Minibinder variants against a bacterial formaldehyde-activating enzyme

A methionine on a loop of the target lies among side chains from two helices of the binder, with a glutamate and a lysine close by and an aromatic patch on the neighbouring strands. The target is the bacterial glutathione-dependent formaldehyde-activating enzyme, GFA, and the binder is a 67-residue minibinder.

Target sequence: MRYVGSCLCGKVTFEVVGDFEHFYLCHCEHCRKDTGSAHAANLFSSSASLNWLSGESLVKVFDYKSSGHIKSFCTDCGSALPNIQMEGKLIVVPAGCLDVDVPLRPQGHIFCANRANWDDSLESVPGFDQLPE

Starting binder sequence: QSLLELKREFEEVIKNGVFTEHQEAYAKFIWHFQVDKFMREGGGPEEERGTKELAEAIIYWLRDLNQ

In silico complex, binder last:
Amino acid sequence: MRYVGSCLCGKVTFEVVGDFEHFYLCHCEHCRKDTGSAHAANLFSSSASLNWLSGESLVKVFDYKSSGHIKSFCTDCGSALPNIQMEGKLIVVPAGCLDVDVPLRPQGHIFCANRANWDDSLESVPGFDQLPE
Amino acid sequence: QSLLELKREFEEVIKNGVFTEHQEAYAKFIWHFQVDKFMREGGGPEEERGTKELAEAIIYWLRDLNQ
Repeated sequence: MRYVGSCLCGKVTFEVVGDFEHFYLCHCEHCRKDTGSAHAANLFSSSASLNWLSGESLVKVFDYKSSGHIKSFCTDCGSALPNIQMEGKLIVVPAGCLDVDVPLRPQGHIFCANRANWDDSLESVPGFDQLPE
Repeated sequence: QSLLELKREFEEVIKNGVFTEHQEAYAKFIWHFQVDKFMREGGGPEEERGTKELAEAIIYWLRDLNQ
């Protein structure tokens, strides 16, 4: 299976060739700070390959070694990109940077004890098709 | 080195090291969904080799965190 993706500005493009084995939503404090949001949405593979198609020189890796947290991002637009962990044996892909559908649904939420207070009961917040009136 | 020996080493590193709750939980999460999955379901020689390499990489990552 081939999954293509890009950063927000489009200068970095990539492909993931293989299958994702896991999909989890992580609410830990590092993931909230990393994304500026309620949780990260990460796809995992130990069998797929990551290939940069354009803009690899714009990819920066932040390795917060004291925590074990890794973030890859485009230096021009800041948007999240796939990262490689465990000596190249694990790829982690932020689901939002893929340009195609994936056949996986999130298997669960992890680190729910670290949820932001505003993340509680989001399903009860009103939805609008566009901006609210 | 066998996957059973690597699992024992992983458990020993977890017990003897000093890790944050997040570091320990993440290592166990990756181990469970990649290494333990292979041990339950099996596979061919290439999948076993790749699984051993991942197991070794997880152990190395944990040791590097404690430096």

Binder helix 2 lies across target Tyr24, Phe44 and Leu90, while helix 3 follows the target loop carrying Met86, Glu87 and Lys89. All structures and effects on binding here are computational predictions, and none has been measured. Each candidate is made from the best design so far, called the parent, and compared with it.

The first candidate carries E53D in helix 3, where binder Glu53 rests against target Lys89 and forms a salt bridge with it. Introduce E53D and the prediction is no real shift in binding. Asp53 keeps both the packing and the salt bridge, probably because the flexible lysine can reach a shorter acid. The starting design remains the parent.

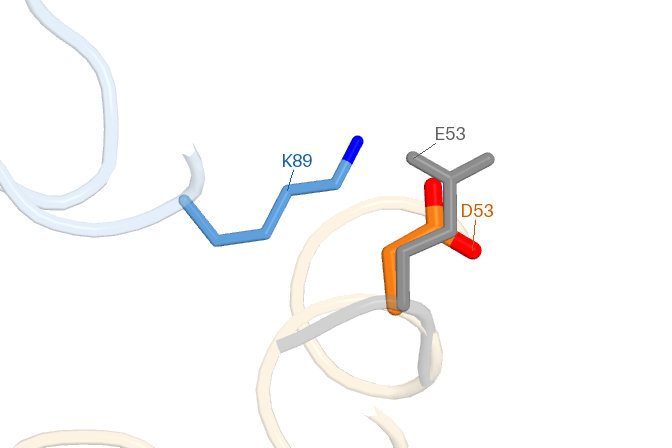
E53D beside target Lys89, with the old side chain in gray, the new one in orange and the target in blue. Each close-up shows one of several predicted models, with close polar atoms joined by dashes; a bond that most other predictions lack is treated as absent in the text.

Y26E+E53K alters both helices. Binder Tyr26 hydrogen bonds to target Gln85 and lies against Gln85 and Met86, while binder Glu53 pairs with target Lys89. For this variant, the predicted strength of binding shrinks sharply. Neither new side chain can be placed reliably. Losing the aromatic ring and setting a positive charge beside a lysine could each hurt, but their effects cannot be separated. Both changes are dropped.

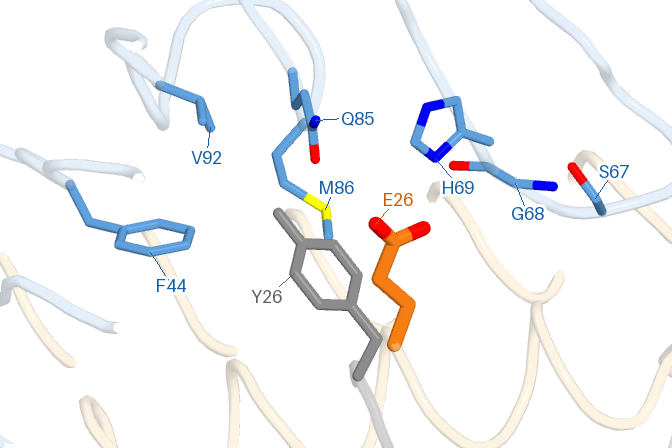
Y26E with nearby target residues, including Phe44, Gln85 and Met86.

Y26Q+Q34L replaces the same tyrosine together with binder Gln34, which hydrogen bonds to target Glu21 and Ser46 from farther along helix 2. After these changes, the binder is expected to hold the target more loosely than the parent does. The modelled arrangement is too uncertain to assign new contacts. Glutamine lacks the ring's packing surface and a leucine side chain cannot hydrogen bond, so either may contribute. The parent stays.

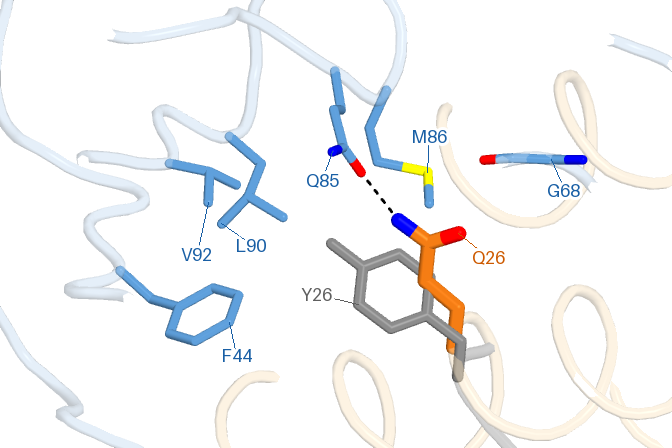
Y26Q among target Phe44, Gln85, Met86 and Leu90.

Q34Y alone exchanges that glutamine, with its bonds to target Glu21 and Ser46, for an aromatic residue. Relative to the parent, Q34Y greatly strengthens the predicted association. Tyr34 still hydrogen bonds to target Glu21, adds a bond to the backbone of Phe44, and nestles against Glu21, His22, Ser46 and Leu90. The ring probably fills space that glutamine leaves open, while the hydroxyl satisfies polar partners. This candidate becomes the parent.

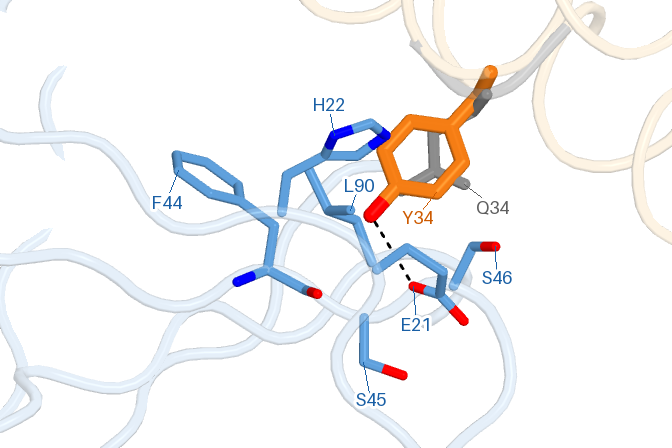
Q34Y surrounded by target Glu21, His22, Phe44, Ser46 and Leu90.

L54M+Y60P falls in helix 3, where binder Leu54 touches target Met86 and Lys89, and binder Tyr60 leans on target Glu87. Introduce the pair and computed binding hardly moves. Met54 keeps the leucine's partners, whereas Pro60 only grazes Glu87. Binder Tyr26 loses target Met86, binder Phe29 loses target Ile110, and binder Phe33 loses its backbone hydrogen bond to target His22. These losses, and proline's tendency to disturb helices, leave the even outcome unexplained. Neither change is kept.

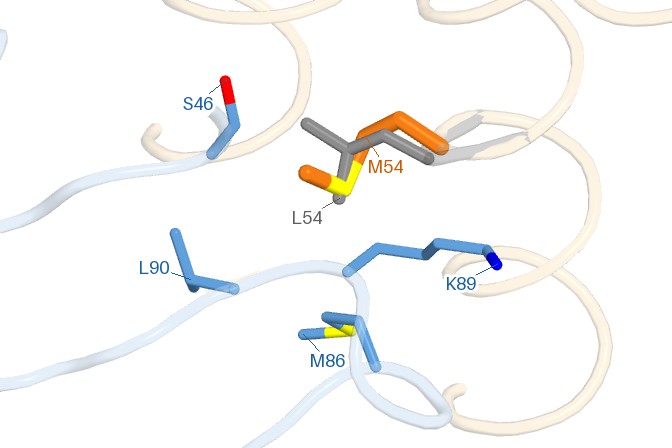
L54M near target Ser46, Met86, Lys89 and Leu90.

Y34H puts a smaller ring in place of binder Tyr34, which bonds to target Glu21 and the Phe44 backbone and packs among Glu21, His22, Ser46 and Leu90. For the Y34H variant, modelled binding strength falls. His34 touches target Glu21 and Ser46 and hydrogen bonds to Ser46, but the tyrosine's other interactions are gone. Histidine seems too short to span the site, and Tyr34 stays.

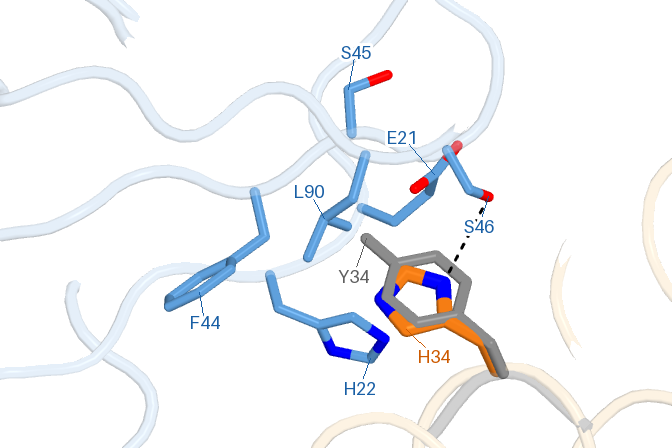
Y34H with target Glu21, His22, Phe44, Ser46 and Leu90.

Y60R+D64R lies toward the end of helix 3. In the parent, binder Tyr60 rests on target Glu87, and binder Asp64 forms a salt bridge with target Lys65. After Y60R+D64R, the binder is predicted to hold the target more tightly than the parent does. Both arginines form salt bridges with Glu87, and the Lys65 pairing is given up. Positive charge around this loop glutamate appears to be worth the trade, although neither change can be credited alone. Both join Q34Y in the parent.

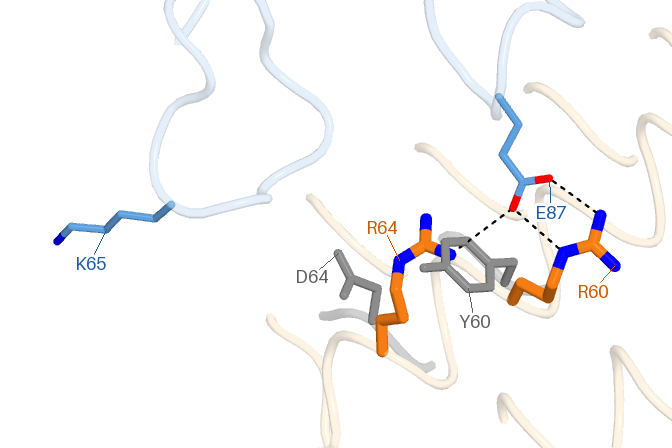
Y60R+D64R alongside target Lys65 and Glu87.

A57N enlarges binder Ala57, which sits against target Met86 and Glu87 midway along helix 3. Relative to the parent, A57N weakens the computed association. Asn57 keeps those neighbours, reaches target Lys89 and hydrogen bonds to the Met86 backbone, while binder Tyr26 picks up target Phe44. The added contacts do not account for the decline. Crowding, or the cost of removing water from an amide, may outweigh them. Alanine is retained.

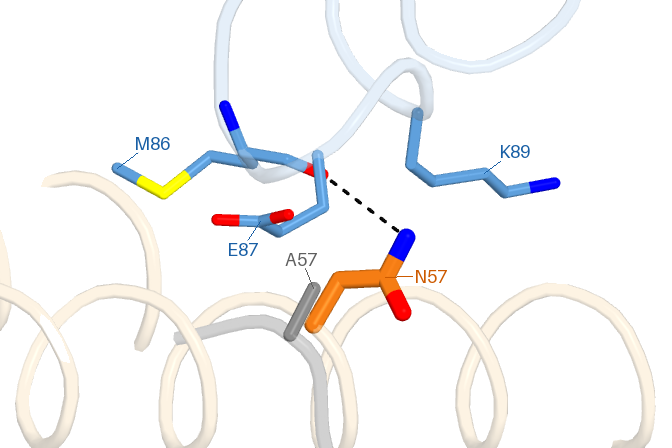
A57N facing target Met86, Glu87 and Lys89.

E53D comes up again, now on the parent carrying Q34Y+Y60R+D64R, where binder Glu53 still pairs with target Lys89. Introduce it here and expected binding stays about level. Asp53 preserves the packing and the salt bridge, suggesting that the length of the acid matters little in either background. The parent keeps Glu53.

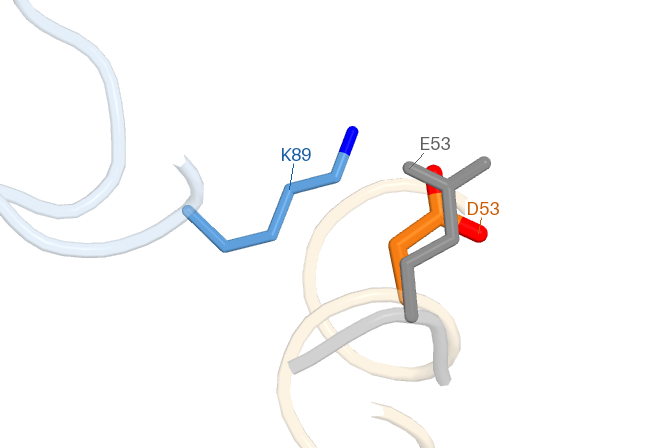
E53D next to target Lys89.

Y26I changes binder Tyr26 alone, the helix 2 residue that bonds to target Gln85 and covers Gln85 and Met86. For this variant, the predicted strength of binding shrinks. Ile26 touches only target Gly68, and binder Ile30 trades its contact with target Phe44 for Met86. A short, branched hydrophobic side chain apparently cannot replace the reach and hydroxyl of tyrosine. The change is set aside.

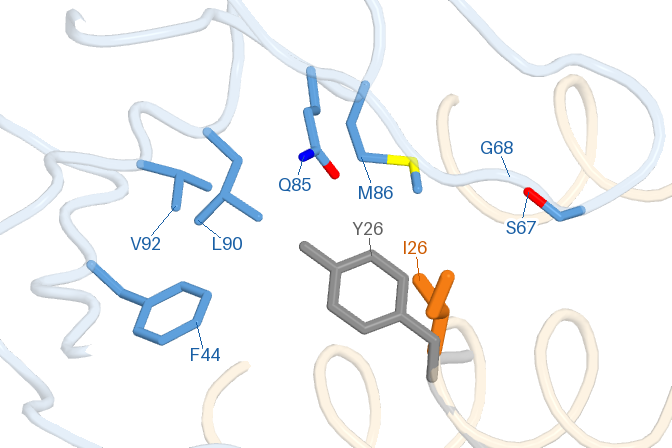
Y26I with target Phe44, Gly68, Gln85 and Met86 around it.

G50R adds a side chain at binder Gly50, a helix 3 position with no consistent target contact. After G50R, the modelled binder holds the target more tightly than the parent does. Arg50 lies against target Ser47, with no salt bridge seen. The gain may come from this added surface, from replacing a flexible glycine with a residue that favors a helix, or from both. G50R is carried forward.

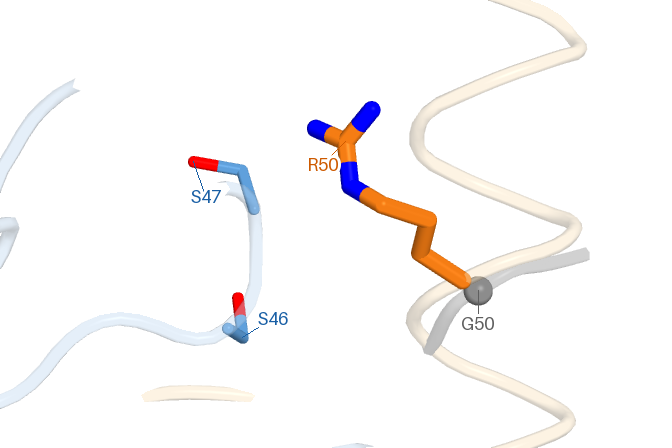
G50R near target Ser46 and Ser47.

L54Y places an aromatic ring at binder Leu54, which packs against target Met86 and Lys89. Relative to the parent, L54Y greatly weakens the predicted association. Tyr54 touches target Ser46 and Lys89 but leaves Met86, as does binder Tyr26. The hydrogen bonds from the binder Phe33 backbone to target His22 and from binder Tyr34 to the target Phe44 backbone also disappear. Binder His22 gains target Phe111 and binder Ala57 gains target Lys89, evidently without compensating. Since flexible methionine is tolerated here in L54M+Y60P, the rigid bulk of tyrosine probably disturbs the seating of helix 2. Leu54 stays.

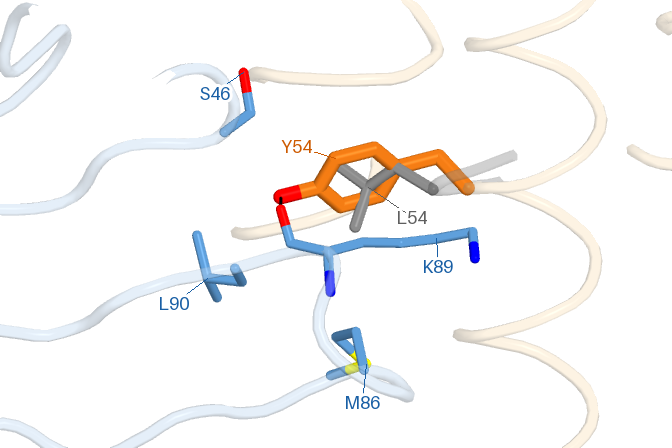
L54Y among target Ser46, Met86, Lys89 and Leu90.

Q23I alters binder Gln23, early in helix 2, which hydrogen bonds to the backbone of target Ser66 and touches Ser67. Introduce Q23I and there is no clear shift in predicted binding. Ile23 keeps the Ser67 contact without the hydrogen bond. Binder Tyr26 swaps target Met86 for Phe44, and binder Trp61 and Leu65 lose target Gly68 and Ser66, respectively. The glutamine's bond may be worth little because water can replace it. The parent is unchanged.

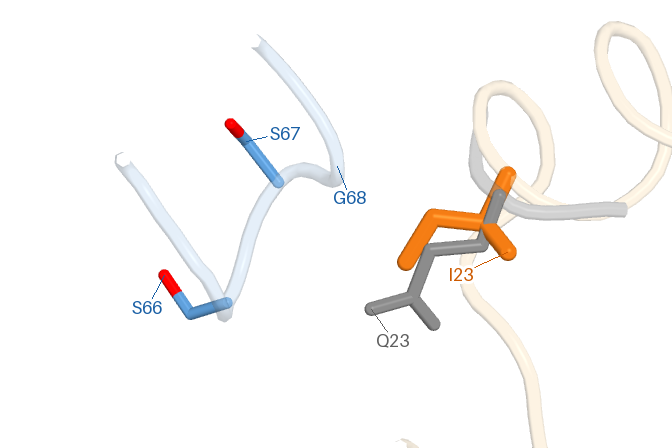
Q23I beside target Ser66, Ser67 and Gly68.

Q23E+L65A changes the same glutamine along with binder Leu65, which meets target Ser66 from the end of helix 3. For this variant, computed binding persists at about the parent's strength. Glu23 rests against target Ser66 and Ser67 without the backbone bond, and Ala65 makes no lasting contact. This serine loop seems undemanding about its partners. Neither change is adopted.

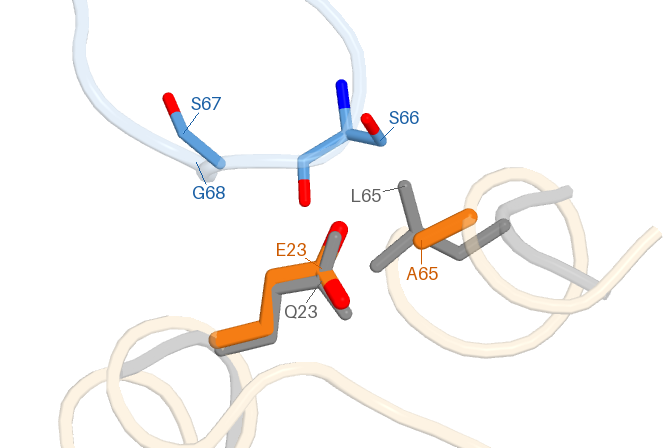
Q23E+L65A with target Ser66, Ser67 and Gly68.

R50E reverses the charge of binder Arg50, which lies against target Ser47. After R50E, the binder is expected to hold the target more loosely than the parent does. Glu50 finds no regular partner, and binder Leu65 loses target Ser66. Glutamate also suits a helix better than glycine, so the advantage of arginine probably involves its reach or charge as well as any effect on the helix. Arg50 remains.

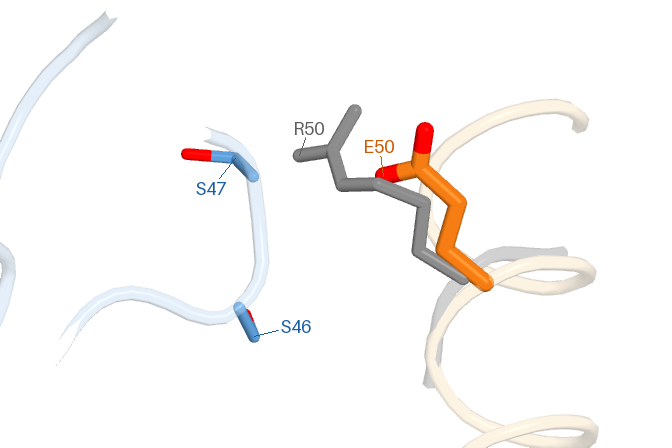
R50E near target Ser46 and Ser47.

F29L trims binder Phe29, whose ring projects from helix 2 onto target Tyr24, Phe44 and Ile110. Relative to the parent, F29L leaves the predicted association essentially unaltered. Leu29 only brushes Ile110, but binder Phe33 now meets target Phe44. That neighbouring ring may cover part of the vacated hydrophobic surface. The parent keeps Phe29.

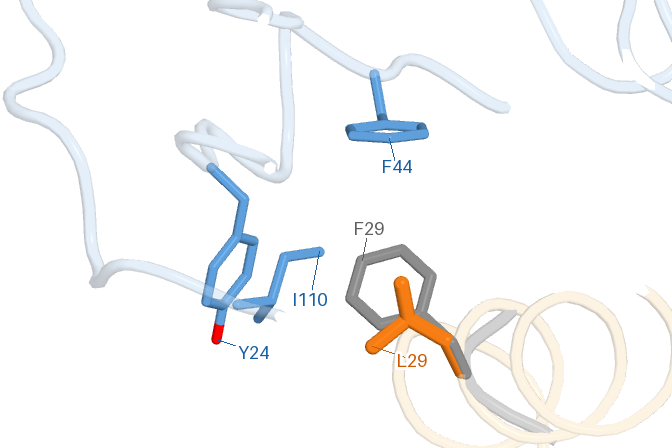
F29L opposite target Tyr24, Phe44 and Ile110.

A25G removes the methyl group of binder Ala25, which touches target Phe111 from helix 2. Introduce A25G and modelled binding is much the same. Gly25 has no persistent contact with the target, suggesting that this small patch of packing contributes little. The change is not taken up.

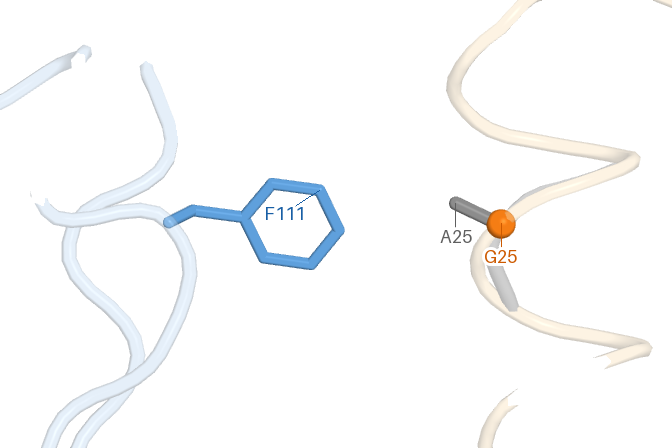
A25G beside target Phe111.

The best design overall is Q34Y+G50R+Y60R+D64R. It is predicted to bind far better than the starting design, and its interface is modelled with confidence.

Final binder sequence: QSLLELKREFEEVIKNGVFTEHQEAYAKFIWHFYVDKFMREGGGPEEERRTKELAEAIIRWLRRLNQ

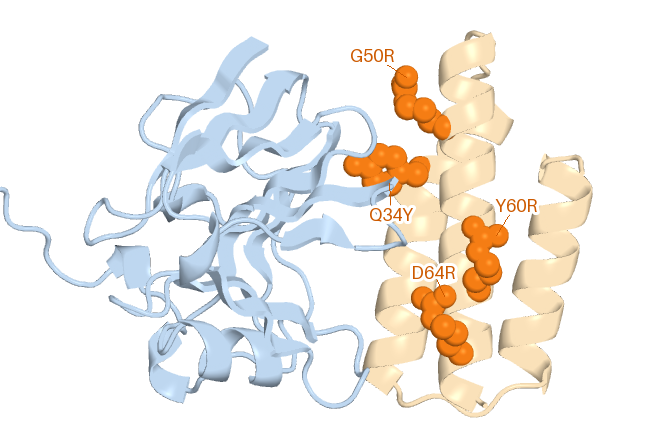
The whole final complex, with the target in pale blue, the binder in pale orange and the side chains of Q34Y+G50R+Y60R+D64R as orange spheres.

Against this target, the predictions favor tyrosines on binder helix 2 that both pack and hydrogen bond. Tyr34 reaches target Glu21 and the Phe44 backbone, and outperforms glutamine and histidine. Binder Tyr26 engages target Gln85 and Met86, and every candidate replacing it fares worse, although only Y26I isolates the position. On helix 3, they favor a close fit to the target Met86 loop, with a small alanine at 57 and leucine, or perhaps methionine, at 54. Around this core they favor long, positive side chains: binder Arg50 against target Ser47, and binder Arg60 and Arg64 as a pair at target Glu87.

The predictions leave latitude at binder positions 23, 25 and 65, and accept leucine at 29 and either acid at 53. They argue against tyrosine at 54, asparagine at 57, and glycine or glutamate at 50. Lysine at 53, facing target Lys89, is also suspect, though it is seen only together with the loss of binder Tyr26.